Side-chain substitutions in an antibody Fv modelled against a Streptomyces DUF3085 protein

The target is a DUF3085 domain-containing protein from Streptomyces, and the sequence used may cover only one domain. The site is a largely helical surface, rich in acidic residues and bordered by loops.

Target sequence: MTQNTGESYQLPDDSHLAQVLDRAEAPNAKADDVARIMCLLLAAEVRDILTGHEYPAPFDATGLELLCTAEGAVRTSGAYWTGDGTRREFEEAGAEYHLDAWACELDDTNRDTWSLLCELLSDDGATVRYRLDLTRAATL

Starting heavy-chain (VH) and light-chain (VL) variable domains: VH: QVQLKQSGPGLVQPSQSLSITCTVSGFALRSHLFHWVRQSPGKGLEWLGVIVHGGITFYNTPFTSRLSINKDNSKSQVFFKMNSLQSNDTAIYYCARDGELGRRVMEYWGQGTLVTVSA VL: DILLTQSPVILSVSPGERVSFSCRASQSLGSYRHWYQQRTNGSPRLLIKYTDELESGIPSRFSGSGSGTDFTLSINSVESEDIADYYCQQTSSVTTTFGAGTKLELK

Modelled complex:
């Protein structure tokens, strides 16, 4: 039932996520691996926020909005999409701060990797809006 | 063993700057987020700010104009600087390590640095 | 900011008694509720994270519970080493906040 009411995704436990983060922080980590790992950690953070750290609880998220500046800096907007395509804002104050810890590692050097997990939404010359596919991001 | 060691206590004159260094051992600095919290009789425990993995900082609103947090991953050091101190800034200042995944909990704390701002 | 109100200000108990510390938030927090112990001249020490998760190395006589706006720290049999101040914390928002504390003392 819960699988059919939302576009939830499966994630490794926190121990495995910590090991994956260690790989991204290694001195010889490749930019593409860092990008892919940060996308996984963004998907993990979305579940943490939406469940309030109650990981058995169901949640409904399929996409996360990313904002990319002309200079290539990436941030989150505080918005996400549910499985029915509805755009929502996180109710938790400061969700952007928790997500931006990972999003800030995305940039022009690894754009080819992280943008492949995204749908381009708009580009007004100053800001490019993307929708990160959270199901694909969660699959490392 | 995880340890956070802070530079020693300070006596600060009004309008001067405070600098505290938090030196960590037993883990890689870059793997964690670090918070600064102060404790005073008047306001209790008060969160000041955080530095995340990539070096981005977030400060509590009253401190945004005078607080700077930085780090040097190669030296295993987090740096706290606050300008324009006044007597109500007298407090014990702590650095604290967040969980590796940034799960919003302060797992380990430094020993604290007593900062006294003369009246 | 989210206001955390701790009660009572002081708990006076005899060794071996069960004691509970109360914290009330100005809004619902999810599981982002934590408890810290601070002994005289010491730093805060994490006891309970995410409402009810006992931190590694913390004695099992400590436990946490709560939902919505109300959460509780309990010690099922107080020992003399438990004399300290106890603080609740919320990390549901960017600006994390702490309660004013409850002092535990022995009669």
């Amino acid at each position: 039932m819960t699988q059919n009411t939302g576009e939830s995704y499966q994630l490794p436990d926190d121990s495995h996520l910590a090991q994956v983060l260690d790989r991204a922080e290694a001195p010889n980590a490749k930019a593409d691996d860092v990008a892919r790992i940060m996308c996984l950690l963004l998907a993990a953070e979305v579940r943490d926020i939406l469940t309030g750290h109650e990981y058995p609880a169901p949640f409904d998220a399929t996409g996360l909005e990313l904002l990319c500046t002309a200079e290539g800096a990436v941030r989150t907007s505080g918005a996400y999409w549910t499985g029915d395509g509805t755009r929502r804002e996180f109710e938790e104050a400061g969700a952007e701060y928790h997500l931006d810890a990972w999003a800030c590692e995305l940039d022009d050097t690894n754009r080819d990797t992280w943008s492949l997990l995204c749908e381009l939404l708009s580009d007004d010359g100053a800001t490019v809006r993307y929708r990160l596919d959270l199901t694909r991001a969660a699959t490392l | 063993q995880v340890q956070l060691k802070q530079s020693g206590p300070g006596l600060v004159q009004p309008s001067q700057s405070l600098s505290i260094t938090c030196t960590v051992s037993g883990f890689a600095l870059r793997s964690h987020l670090f918070h600064w919290v102060r404790q005073s009789p008047g306001k209790g425990l008060e969160w000041l700010g955080v530095i995340v993995h990539g070096g981005i900082t977030f400060y509590n609103t009253p401190f945004t104009s005078r607080l700077s947090i930085n780090k040097d991953n190669s030296k295993s050091q987090v740096f706290f600087k606050m300008n324009s101190l006044q007597s109500n800034d007298t407090a014990i200042y702590y650095c604290a390590r967040d969980g590796e995944l940034g799960r919003r909990v302060m797992e380990y704390w430094g020993q604290g640095t007593l900062v006294t701002v003369s009246a | 900011d989210i206001l955390l109100t701790q009660s009572p200000v002081i708990l006076s108990v005899s060794p071996g008694e069960r004691v509970s510390f109360s914290c009330r938030a100005s809004q619902s927090l999810g599981s982002y509720r934590h408890w810290y112990q601070q002994r005289t001249n010491g730093s805060p020490r994490l006891l309970i994270k995410y409402t009810d998760e006992l931190e590694s190395g913390i004695p099992s006589r400590f436990s946490g519970s709560g939902s919505g706006t109300d959460f509780t720290l309990s010690i099922n049999s107080v020992e003399s080493e438990d004399i300290a101040d106890y603080y609740c914390q919320q990390t549901s928002s960017v600006t994390t906040t702490f309660g004013a504390g409850t002092k535990l003392e022995l009669k």

Numbering is sequential along each chain. All structures and effects on binding come from computational prediction, and none has been measured. Each trial makes a substitution in the baseline, the best design up to that point, and is compared with it.

Heavy-chain L101→G sharply lowers predicted binding. In CDR-H3, the leucine lies against D14 and L17 on a target helix. The glycine variant yields no reliable pose, so its contacts cannot be described. Removing the nonpolar side chain and making the backbone more flexible may both unsettle the loop.

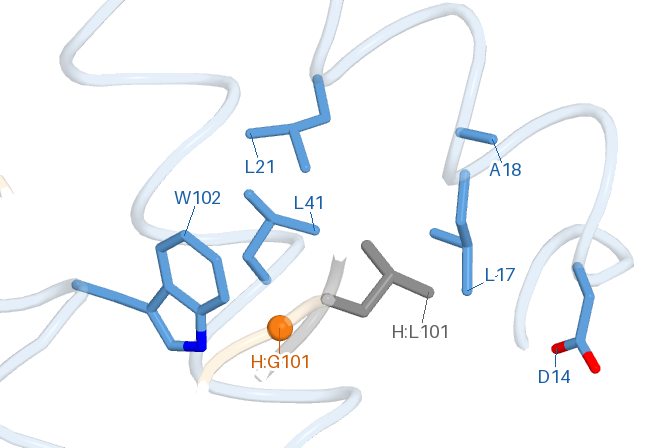
Heavy-chain L101→G near target D14, L17 and A18, with the old side chain gray, the new one orange and target residues blue. Throughout, dashed lines are the polar contacts of just the one model drawn; the text follows the consensus of the predictions, so the two can differ.

Here heavy-chain F58→H keeps computed binding about steady. Either ring at this CDR-H2 position rests against target Y97, suggesting that a more polar aromatic can serve. Elsewhere, heavy-chain R30 exchanges its hydrogen bond to the target E25 backbone for a salt bridge with target E105. The baseline keeps F58.

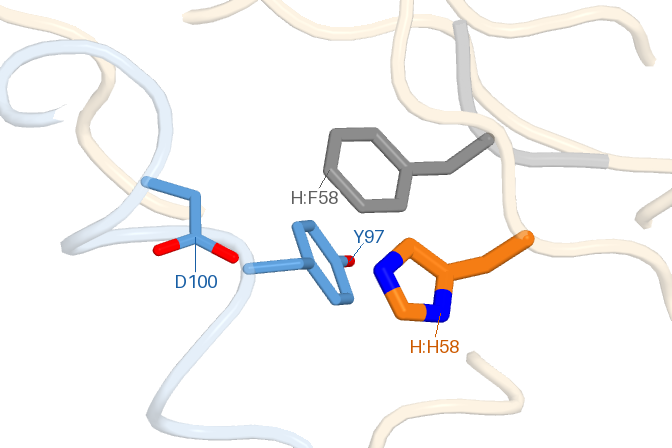
Heavy-chain F58→H with target Y97 and D100.

Computed against the baseline, heavy-chain R30→H is negative for binding. The CDR-H1 arginine touches target E25 and hydrogen-bonds to its backbone, whereas histidine only touches it. Shorter and mostly uncharged, histidine is probably less able to find a polar partner on this acidic surface. R30 stays.

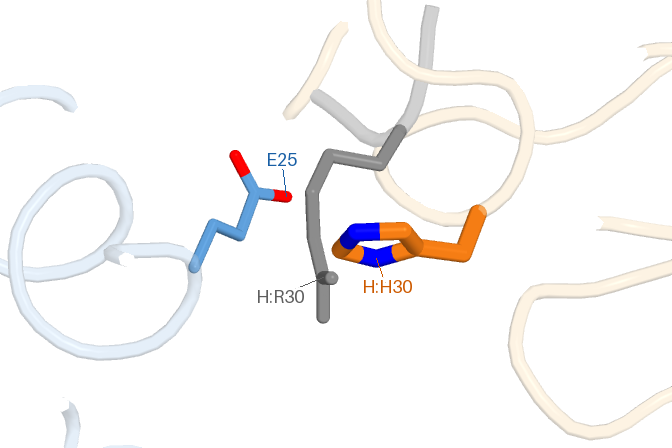
Heavy-chain R30→H with target E25.

Taken alone, light-chain S92→Y is expected to bind about as tightly as the baseline. The CDR-L3 serine only grazes target E92 and A93, while tyrosine settles against E92. A ring beside a charged carboxylate apparently adds little, and the substitution is not kept.

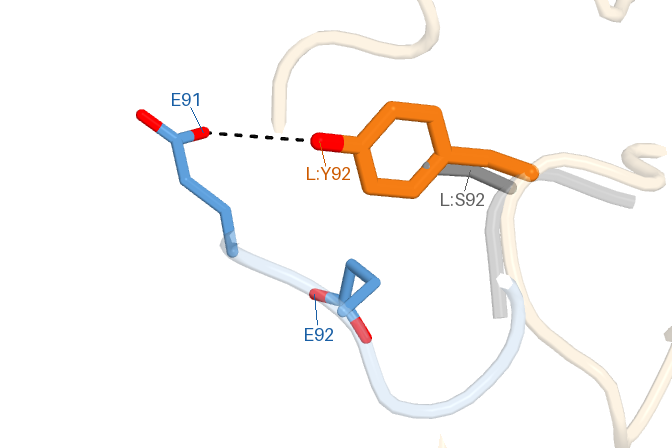
Light-chain S92→Y with target E91 and E92.

Heavy-chain S31→F reads as a gain for predicted binding. The CDR-H1 serine offers a hydrogen bond to target E25. Phenylalanine gives that up but nestles among target L21, A24, E25, M38 and E105, and covering this partly nonpolar patch is the likely benefit. Neighbouring heavy-chain R30 moves from target E25 to a salt bridge with E105, a pairing also seen with F58→H without a gain. This variant becomes the baseline.

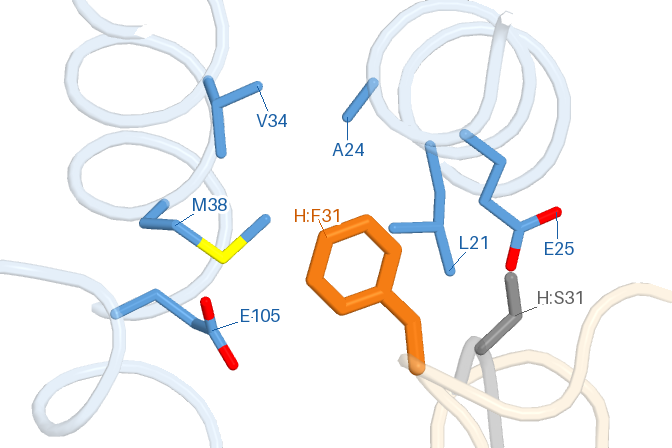
Heavy-chain S31→F with target L21, A24, E25, M38 and E105, the old binder overlaid on the new pose.

Binding is evaluated next for heavy-chain H32→Q, which neither helps nor hurts in the model. Both side chains at this CDR-H1 position make only glancing contact with target E25, so little seems to depend on the exchange. Hydrogen bonds appear elsewhere, including one from heavy-chain H53 to target E105, without a net benefit. H32 is retained.

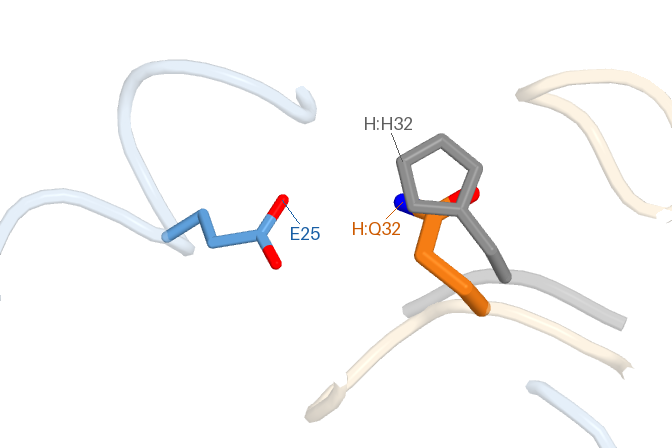
Heavy-chain H32→Q with target E25.

With heavy-chain G102→R, predicted binding goes down steeply. The CDR-H3 glycine scarcely meets target H98, while arginine reaches target H53 and hydrogen-bonds to it. However, heavy-chain L101 loses its contact with target D14, and heavy-chain R103 loses its salt bridge to the same residue. The added side chain appears to draw the loop away from D14, outweighing any advantage of positive charge near an acidic target. G102 stays.

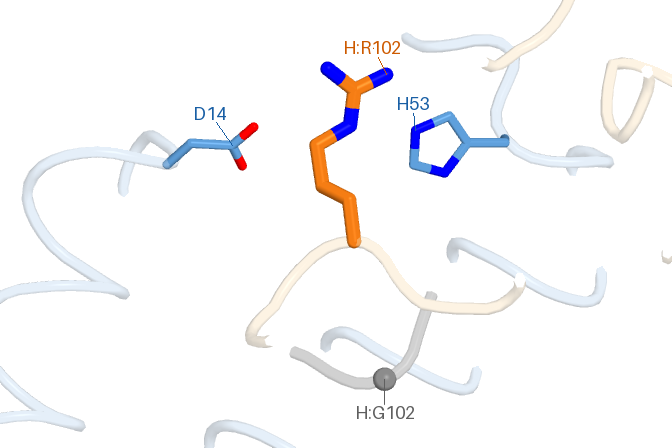
Heavy-chain G102→R with target D14 and H53, the old binder overlaid on the new pose.

Here heavy-chain H53→T raises computed binding. The CDR-H2 histidine leans against target A101 and W102. Threonine gives up the W102 contact, stays against A101 and adds a hydrogen bond to its backbone. A compact polar side chain plausibly fits this helix surface better than the ring. T53 joins F31 in the baseline.

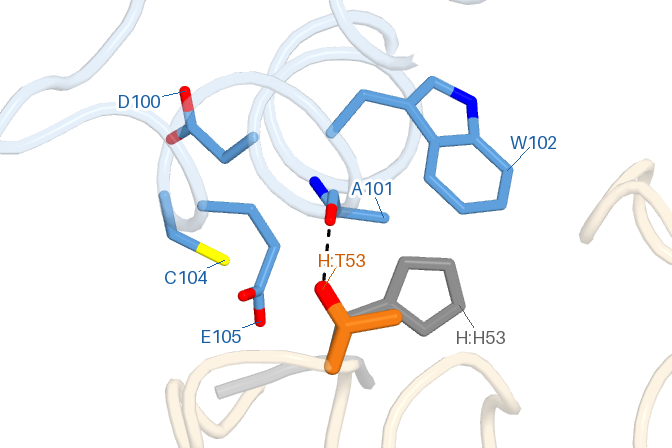
Heavy-chain H53→T with target A101, W102 and E105.

Against this baseline, heavy-chain L33→I is flat for modelled binding. Leucine and isoleucine at this CDR-H1 position both touch target A101, and no other contacts change. The small nonpolar target side chain seems indifferent to where its partner branches. L33 remains.

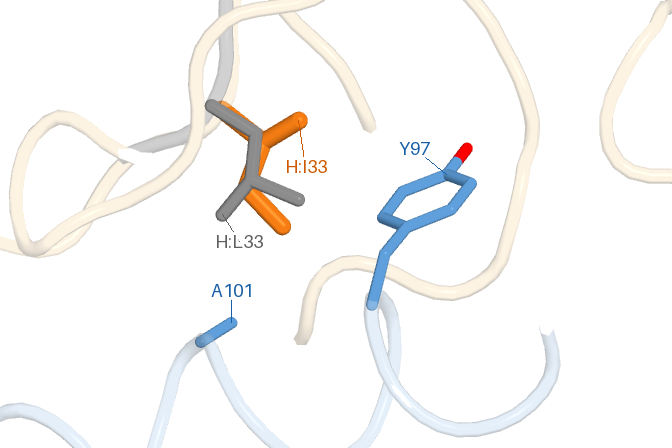
Heavy-chain L33→I with target Y97 and A101.

The heavy-chain G102→T variant is predicted to bind less tightly than the baseline. Glycine only skims target H98 and W102, whereas threonine contacts target H53. As with arginine, heavy-chain L101 and R103 both let go of target D14, and R103 now also leaves target D48. The same pattern with such different side chains suggests that the loop needs the small size or backbone freedom of glycine, which is kept.

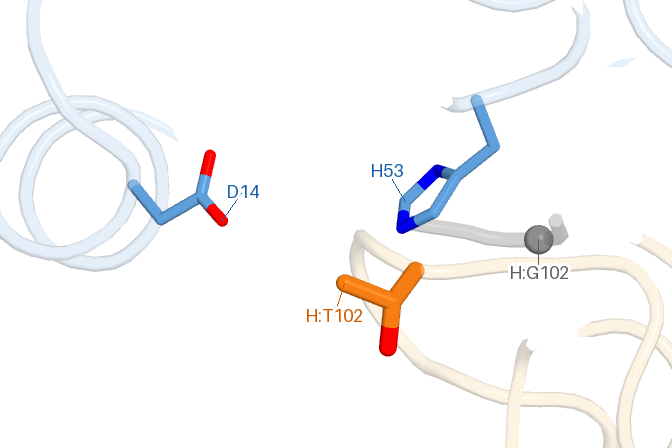
Heavy-chain G102→T with target D14 and H53, the old binder overlaid on the new pose.

Light-chain S31→A proves essentially neutral for computed binding. The CDR-L1 serine hydrogen-bonds to target E54 and the G52 backbone. Alanine loses the hydroxyl's bonds but preserves the backbone-to-backbone bond with G52 and the contact with target H53. The main chain may therefore matter more here than the hydroxyl. The baseline keeps serine.

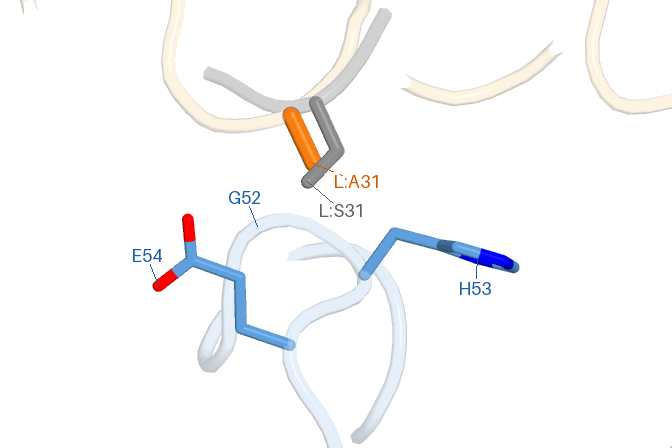
Light-chain S31→A with target G52, H53 and E54.

Light-chain S92→K, evaluated next, neither strengthens nor weakens predicted binding appreciably. Like serine, lysine only brushes target E92, and no salt bridge forms despite the opposite charges. Together with the tyrosine result, this suggests a peripheral position. S92 is again retained.

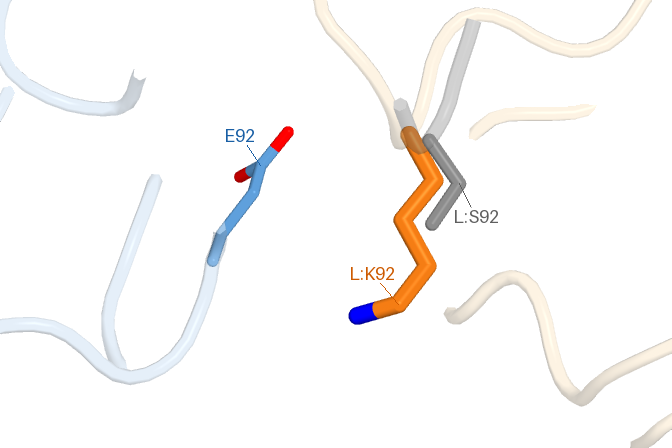
Light-chain S92→K with target E92.

With light-chain Y50→T, modelled binding falls by a large margin. Both residues at this CDR-L2 position contact target H53. Elsewhere, heavy-chain T53 loses its close fit against target A101, while heavy-chain G54 gains a backbone hydrogen bond to target E105. These changes do not readily explain the size of the loss, although a broad ring may support the target histidine better than threonine can. Y50 stays.

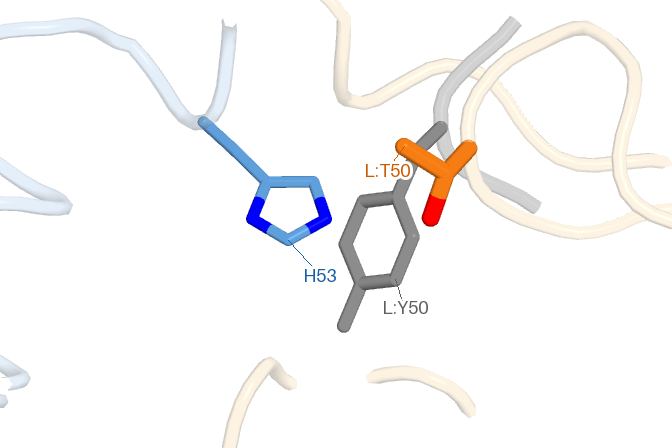
Light-chain Y50→T with target H53.

Here heavy-chain F31→L leaves expected binding roughly unchanged. Leucine keeps the contacts with target L21, A24, E25 and E105, loses M38 and adds a backbone hydrogen bond to E25. Since it matches phenylalanine, which outperforms serine, nonpolar bulk seems more important here than aromaticity. F31 remains in the baseline.

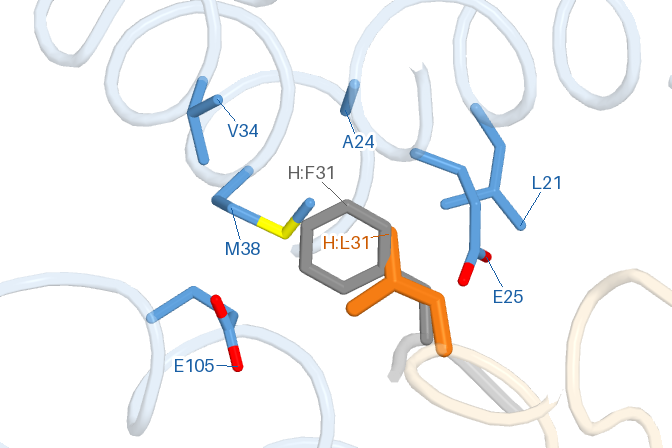
Heavy-chain F31→L with target L21, A24, E25, M38 and E105.

Compared with the baseline, light-chain T91→D is level for computed binding. The CDR-L3 threonine lies just within reach of target E92, and aspartate just within reach of target Y97. The added negative charge is probably tolerated because the position hardly engages the target. It is not carried forward.

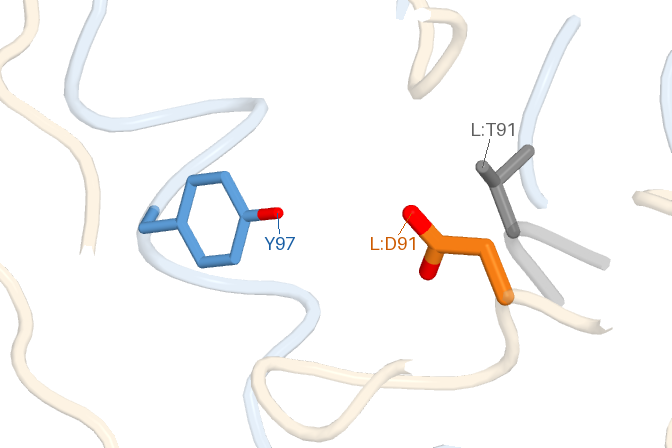
Light-chain T91→D with target Y97.

The best design overall carries heavy-chain S31→F + H53→T, with the light chain unchanged. It is predicted to bind far better than the starting design, and its interface is modelled with confidence.

Final sequences: VH: QVQLKQSGPGLVQPSQSLSITCTVSGFALRFHLFHWVRQSPGKGLEWLGVIVTGGITFYNTPFTSRLSINKDNSKSQVFFKMNSLQSNDTAIYYCARDGELGRRVMEYWGQGTLVTVSA VL: DILLTQSPVILSVSPGERVSFSCRASQSLGSYRHWYQQRTNGSPRLLIKYTDELESGIPSRFSGSGSGTDFTLSINSVESEDIADYYCQQTSSVTTTFGAGTKLELK

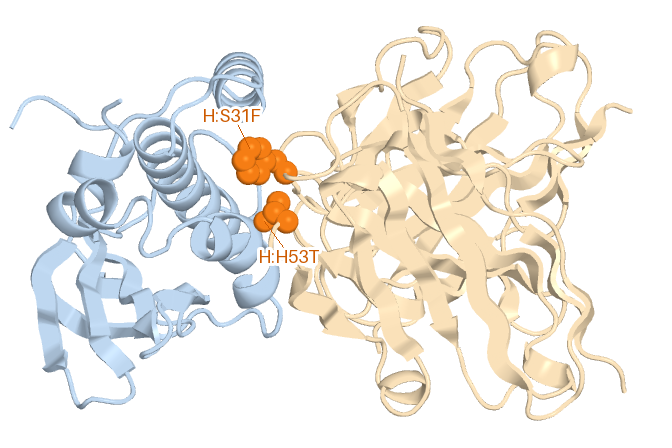
The final complex, with the target pale blue, the binder pale orange and side chains that differ from the start as orange spheres.

The predictions favor a binder that covers the target's nonpolar patches while pairing with the acidic residues around them. Heavy-chain position 31 is best served by a sizeable hydrophobic side chain, phenylalanine or leucine, against target L21 and A24. Heavy-chain position 53 favors a compact threonine that hydrogen-bonds to the target A101 backbone. Arginine is preferred to histidine at heavy-chain position 30, where it ends up paired with target E105, and either ring tested at heavy-chain position 58 suits target Y97.

In CDR-H3, the predictions favor keeping L101 against target D14, L17 and A18, with glycine beside it at position 102. Heavy-chain R103 forms salt bridges with target D14 and E45, and heavy-chain R104 with target E92, although neither arginine is tested by substitution. On the light chain, tyrosine is favored at position 50 against target H53, while the S31 backbone meets target G52.

The changes to avoid are stripping away heavy-chain L101, adding a side chain at heavy-chain G102, and shrinking heavy-chain R30 or light-chain Y50. The substitutions tried at heavy-chain positions 32 and 33 and light-chain positions 31, 91 and 92 are tolerated but bring no predicted gain.